User: The target is a DUF2934 domain-containing protein from bacteria.

Target sequence: MPAKKESSRKSTAKKVASTARKTKKPDLQEFLDRVEKRAYELYQERMITGAPGDDISDWFHAENEIKKMYKL

Starting nanobody sequence: QVQLVESGGGLVQAGGSLRLSCAASERGVIGFSIGWFRQAPGKEREFVAAIKGYKGTTDYADSVKGRFTISRDNNKNTISLQMNSLKPEDTAVYYCAATGPFRNARRPESYNHWGQGTQVTVSS

The two are predicted to dock like this:
């Protein structure tokens, strides 16, 4: 995970990791934090495996996954 | 698929100002790094400025720091480059480019989505 500048605002909803069936709506910062974290995992996987794709696709894939998790 | 279209270039006298705009396709750009690069005839494409990731951290080449300002409007899905105190050496084709937030935003090799460019000419 690349280092990120620490936010002065902390997410209090960290138990959400397990299920897309939850309907809780995160604030925008929490949502974007989760998308970025997931995008980094996808990016690292592509770097390790040599799989095709680009970094922008990693972001969009991550965004779609997190939206689905929160039913957005 | 991200498409980028630059606008706002033109001819301006030294000391003048121009504002470049980079319109992205319908997908949001908030999570990307967006860079401005420029290329003068016979020279390699050089870094000008970038706005990085969803937090929007900015970075500037030393040659433009204090004169140029990069900004992002998430509602309009655009990135702008305000260029003040222009000099003849700023004359170039300016390109916007997009990549994810994890690569070195100063390197042209990090970017695989590029606009077609807009000409800026600064006369003395």
């Amino acid at each position: 995970m690349p280092a990120k500048k620490e936010s002065s605002r902390k997410s209090t909803a960290k138990k959400v990791a397990s299920t897309a069936r939850k309907t809780k709506k995160p604030d925008l910062q929490e949502f974007l934090d989760r998308v970025e974290k997931r995008a980094y995992e996808l990016y690292q996987e592509r770097m390790i495996t040599g799989a095709p794709g680009d970094d922008i696709s990693d972001w969009f894939h991550a965004e779609n996954e997190i939206k689905k998790m929160y039913k957005l | 698929q991200v498409q980028l279209v630059e606008s706002g270039g033109g001819l301006v006298q030294a000391g003048g100002s121009l504002r470049l705009s980079c319109a992205a396709s319908e997908r949001g750009v908030i999570g990307f790094s967006i860079g401005w690069f420029r290329q003068a005839p016979g020279k390699e494409r050089e870094f000008v400025a970038a706005i990085k990731g969803y937090k929007g951290t900015t970075d500037y080449a030393d040659s433009v720091k204090g004169r140029f300002t990069i900004s992002r409007d998430n509602n309009k899905n655009t990135i702008s480059l305000q260029m003040n105190s222009l000099k003849p050496e700023d004359t170039a084709v300016y390109y916007c480019a997009a990549t994810g937030p994890f690569r070195n935003a100063r390197r042209p090799e990090s970017y695989n989505h590029w606009g077609q460019g807009t000409q800026v000419t600064v006369s003395s």

Expert: Every structure here is a model of the target with the binder, and every binding outcome is a prediction from those models, not a measurement.

User: Numbering each chain sequentially, what does N112->L in the binder's CDR3 do?

Expert: Computed binding goes down, so the starting sequence remains the baseline. The asparagine hydrogen-bonds to target D54. Leucine still touches D54 and reaches target I56, but its side chain cannot make that bond. Binder H113 also loses its hold on both residues, and binder V2 leaves target F60. The added hydrophobic contact apparently does not repay these losses.

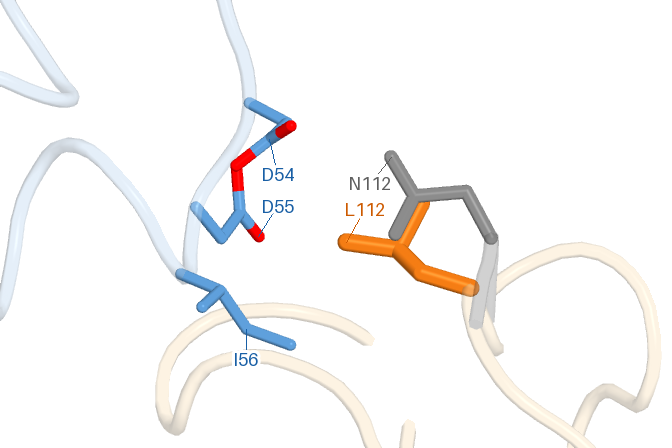
N112->L beside target D54, D55 and I56, with the old side chain gray, the new one orange and target residues blue. Dashes in these pictures mark polar contacts in a single prediction; the text counts only contacts that most of the models share.

User: What about G100->P, also in CDR3?

Expert: It is a large predicted loss. The glycine only grazes target D55 and I56, yet with proline the binder can no longer be placed reliably. Proline restricts the backbone, so it may prevent a loop shape that glycine allows.

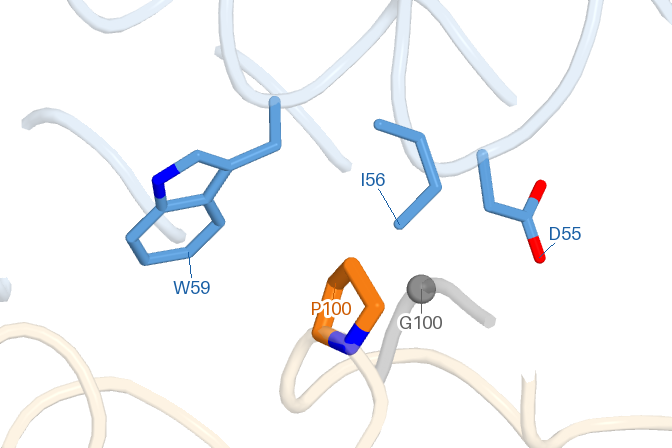
G100->P with target D55, I56 and W59.

User: How does R103->K in the same loop fare?

Expert: It ranks lower. The arginine lies against target Y43 and forms a salt bridge with target D55, despite the target's positive R46 nearby. Lysine keeps the bridge but loses Y43, and binder R27 loses its contacts with target F60 and E63. Charge alone seems insufficient, perhaps because arginine's flat guanidinium group fits against a tyrosine better than an amine does.

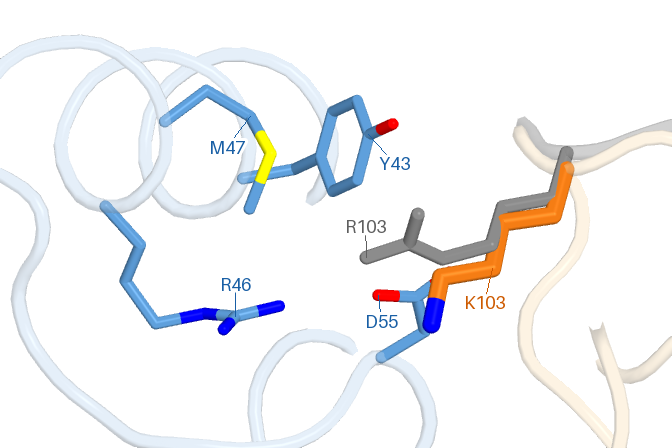
R103->K with target Y43, R46, M47 and D55.

User: And Y54->D in CDR2?

Expert: The modelled interaction gets much weaker. The tyrosine rests on target L32, D33 and E36 and hydrogen-bonds to D33, whereas the variant has no dependable placement. Aspartate removes the ring and brings a negative charge toward an acidic stretch of helix, and either could hurt.

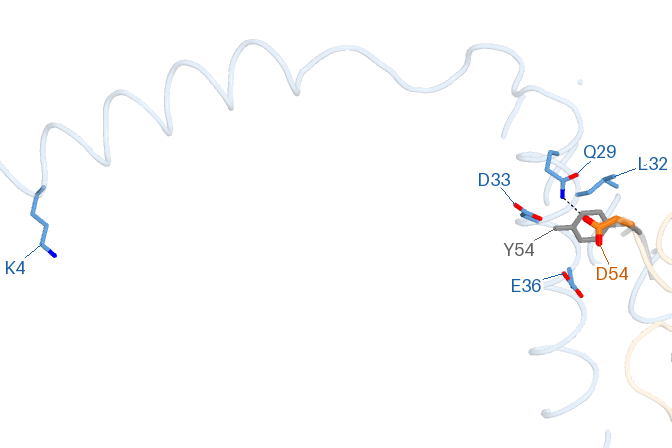
Binder Y54->D with target K4, Q29, L32, D33 and E36.

User: What happens with G100->A + P101->S in CDR3?

Expert: The pair comes out far behind in the prediction. Binder G100 brushes target D55 and I56, and binder P101 brushes target E36. After the change, the complex is too uncertain to read contacts from. With so little direct contact to lose, altered loop shape is a plausible cause, though neither substitution can be singled out.

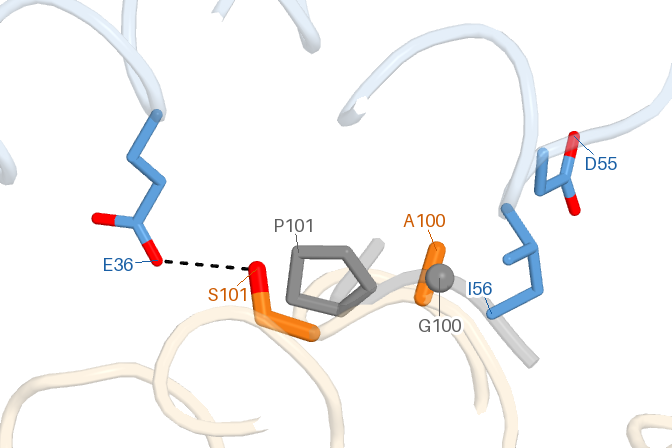
G100->A + P101->S with target E36, D55 and I56.

User: And G100->N + H113->R, both in CDR3?

Expert: This step is a predicted loss. Asparagine turns the glycine's faint contact with target D55 into packing and a hydrogen bond. Arginine replaces the histidine's hydrogen bond to target D54 with a salt bridge and stays against target I56. These contacts look favorable, so they do not explain the result.

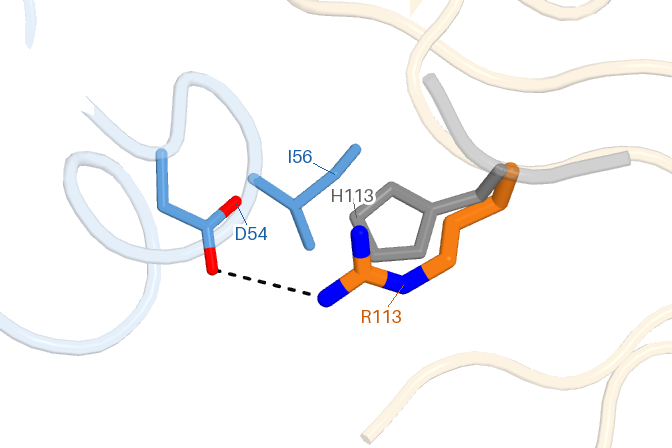
H113->R with target D54 and I56.

User: What does Y54->F do in CDR2?

Expert: Computed binding is about level, and the baseline keeps tyrosine. Phenylalanine gives up the hydrogen bond to target D33 but still covers target L32, D33 and E36. Together with the aspartate result, this suggests that the ring matters more than its hydroxyl.

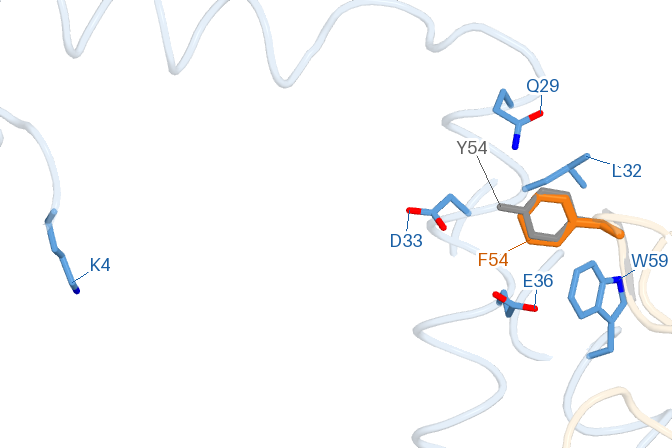
Y54->F with target K4, Q29, L32, D33, E36 and W59.

User: How about R27->F in CDR1?

Expert: It ranks about the same and is not carried forward. Both side chains lean on target F60, but only arginine forms a salt bridge with target E63. Either that bridge contributes little or the new aromatic contact makes up for it.

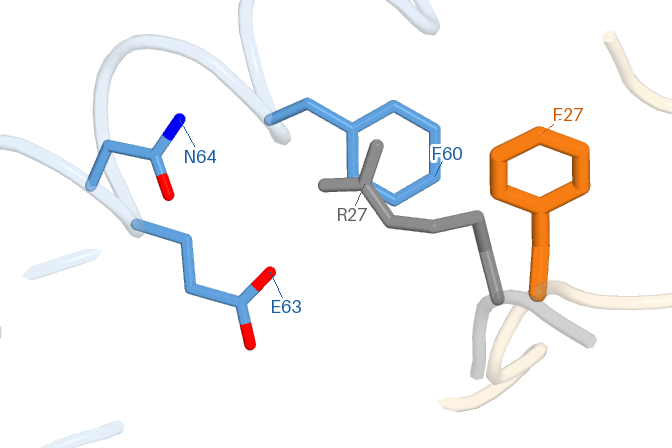
R27->F with target F60, E63 and N64.

User: And R27->M + G31->V in that loop?

Expert: Computed binding goes down sharply. In the baseline, binder R27 meets target F60 and E63, and binder G31 just reaches target W59. The variant finds no trustworthy binding position. Since position 27 tolerates phenylalanine, a branched valine in place of glycine is the likelier cause, but this step does not separate the two.

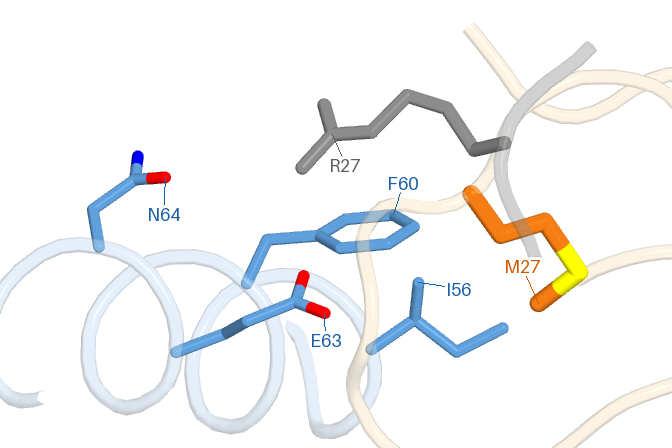
R27->M, laid onto the earlier design's pose, with target I56, F60, E63 and N64.

User: What does G31->A do by itself?

Expert: The modelled interaction gets weaker. The added methyl group makes fuller contact with target W59, but binder F32 loses its own contact with that tryptophan. Binder V2 also leaves target F60, and binder R27 loses its bridge to target E63. Even a small side chain here may displace its neighbors, which would fit the valine result too.

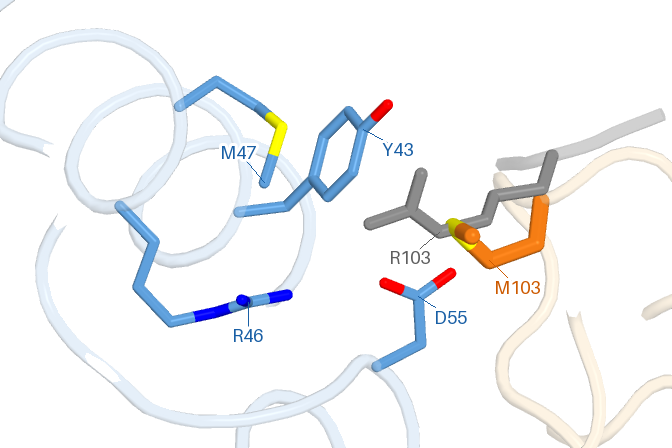
R103->M with target Y43, R46, M47 and D55.

User: Going back to CDR3, what about R103->M, the step that comes just before G31->A?

Expert: It ranks far lower. Methionine is long but uncharged, so it cannot reproduce arginine's salt bridge with target D55, and the binder's placement becomes uncertain. Lysine keeps that bridge and costs less, which suggests that the positive charge helps anchor the loop. Neither R103->M nor G31->A enters the baseline.

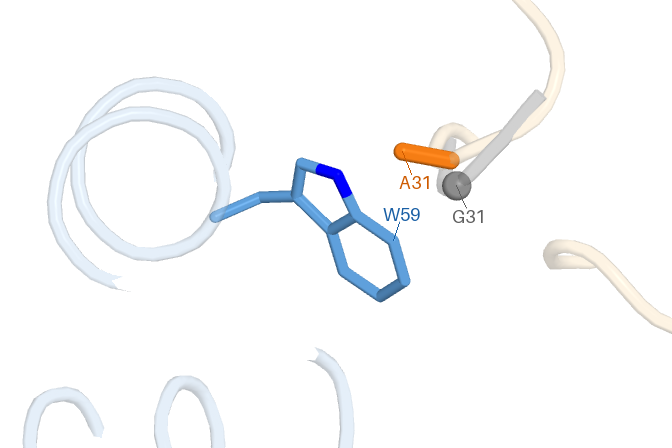
G31->A with target W59.

User: What comes of G28->R + T99->G, in CDR1 and CDR3 respectively?

Expert: It is a predicted gain, and the pair becomes part of the baseline. Binder position 28 only skims target F60 before and after. Position 99 loses a faint contact with target D55 and keeps one with I56. Elsewhere, binder V2 leaves target F60, binder R27 loses its bridge to target E63, and binder H113 loses its hydrogen bond to target D54. The contacts do not account for the gain, and neither substitution can take the credit alone.

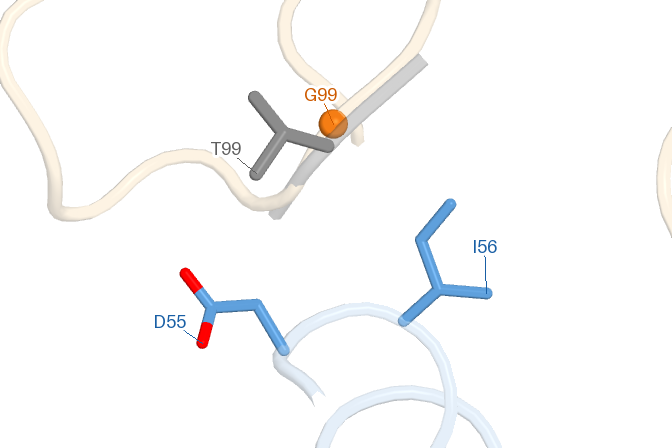
T99->G with target D55 and I56.

User: On that baseline, what does F32->W in CDR1 do?

Expert: It comes out far behind in the prediction. Tryptophan touches the same target residues as phenylalanine: I56, W59 and F60. However, binder R103 loses its contact with target Y43, its closeness to R46 and its salt bridge with D55. The larger ring may shift the binder enough to unseat that arginine.

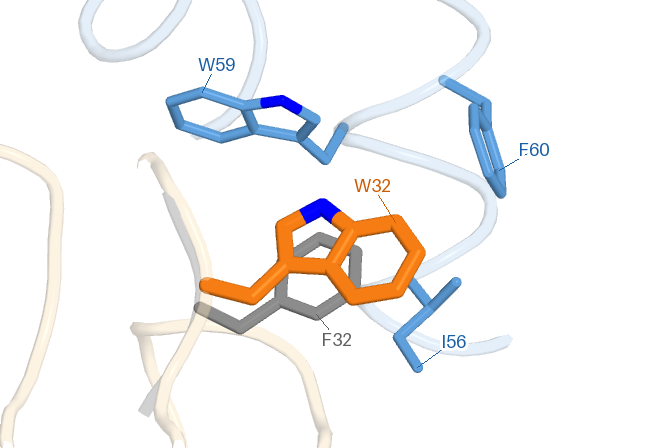
F32->W with target I56, W59 and F60.

User: How does R103->K fare in this background?

Expert: Computed binding goes down again. Lysine retains the salt bridge with target D55 and loses target Y43. This time no other contacts disappear, which strengthens the inference that arginine's fit against the tyrosine matters.

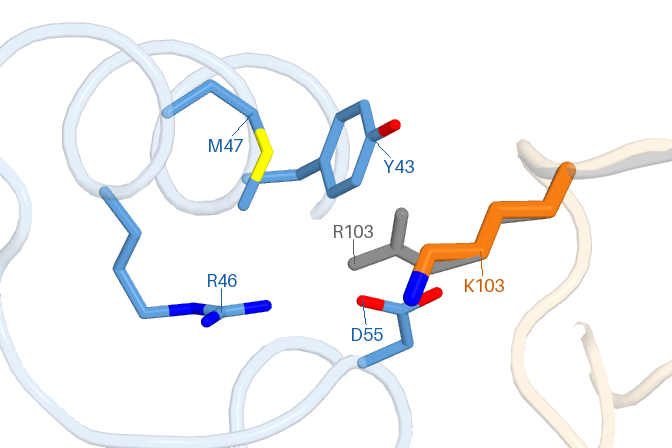
R103->K with target Y43, R46, M47 and D55.

User: And F32->L?

Expert: The modelled interaction gets stronger, and leucine joins the baseline. It keeps the contacts with target I56 and W59 but gives up target F60, which binder V2 now touches again. Given the tryptophan result, this hydrophobic patch seems to suit a smaller nonpolar side chain that leaves room for its neighbors.

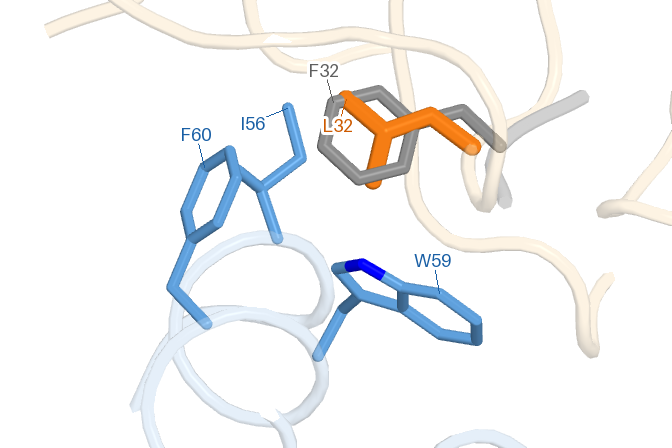
Binder F32->L with target I56, W59 and F60.

User: What about A105->V in CDR3?

Expert: It ranks higher and is carried forward. Neither alanine nor valine makes a lasting contact with the target, so the interface offers no direct explanation. Valine might support the loop's shape, but that is conjecture.

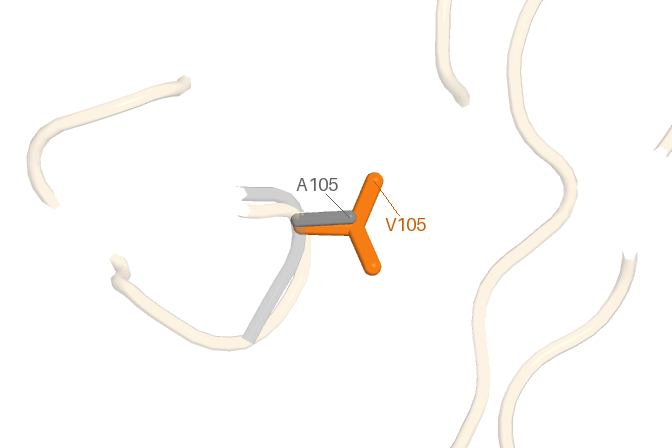
A105->V, with no target residue near enough to be drawn.

User: And G99->T + R103->K, both in CDR3?

Expert: This is a predicted loss, and the baseline stands. Threonine restores a light touch on target D55 alongside I56, while lysine again keeps the D55 bridge and loses target Y43. Because R103->K ranks lower by itself, the step does not reveal what position 99 contributes.

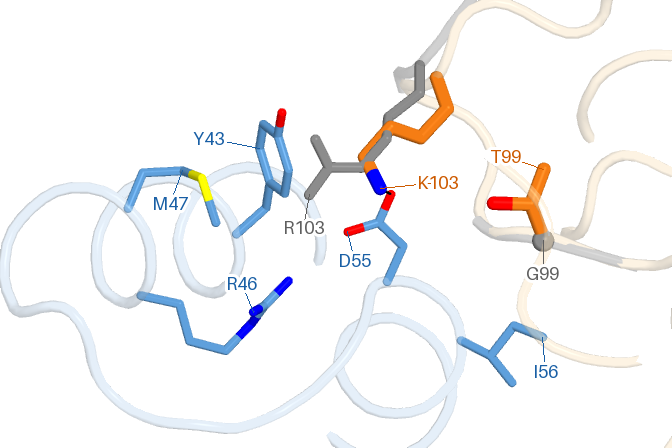
G99->T + R103->K with target Y43, R46, M47, D55 and I56.

User: Which design is best overall?

Expert: The one carrying G28->R + F32->L + T99->G + A105->V. It comes out far ahead of the start in the prediction, and its interface is modelled with confidence.

Final sequence: QVQLVESGGGLVQAGGSLRLSCAASERRVIGLSIGWFRQAPGKEREFVAAIKGYKGTTDYADSVKGRFTISRDNNKNTISLQMNSLKPEDTAVYYCAAGGPFRNVRRPESYNHWGQGTQVTVSS

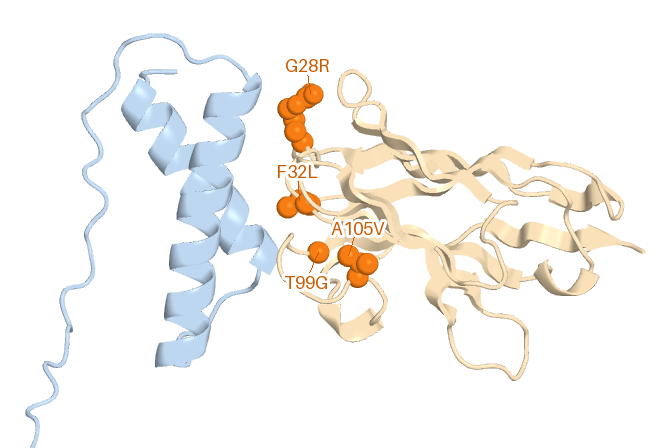
The whole final complex, with the target pale blue, the binder pale orange and the side chains that differ from the start as orange spheres.

User: What does this target want from a binder?

Expert: The predictions favor arginine at binder position 103, where it both pairs with target D55 and lies against target Y43. They favor an aromatic ring at binder 54, over target L32, D33 and E36, with the hydroxyl optional. At binder 32 they prefer leucine to either larger residue tried against target I56 and W59.

Binder F102 spans target E36, A39, Y40 and Y43, and binder I30 meets target L32, though no step tests either. Binder V2 and R27 cover target F60, with phenylalanine tolerated at 27, while binder N112 and H113 cover the region of target D54 and I56. Valine at binder 105 and the pairing of R28 with G99 are also favored, despite little or no direct contact.

On the binder, the predictions argue against lysine or methionine at 103, aspartate at 54, tryptophan at 32 and leucine at 112. They also favor keeping G31 and G100: every variant that replaces either ranks lower, even when it adds contacts.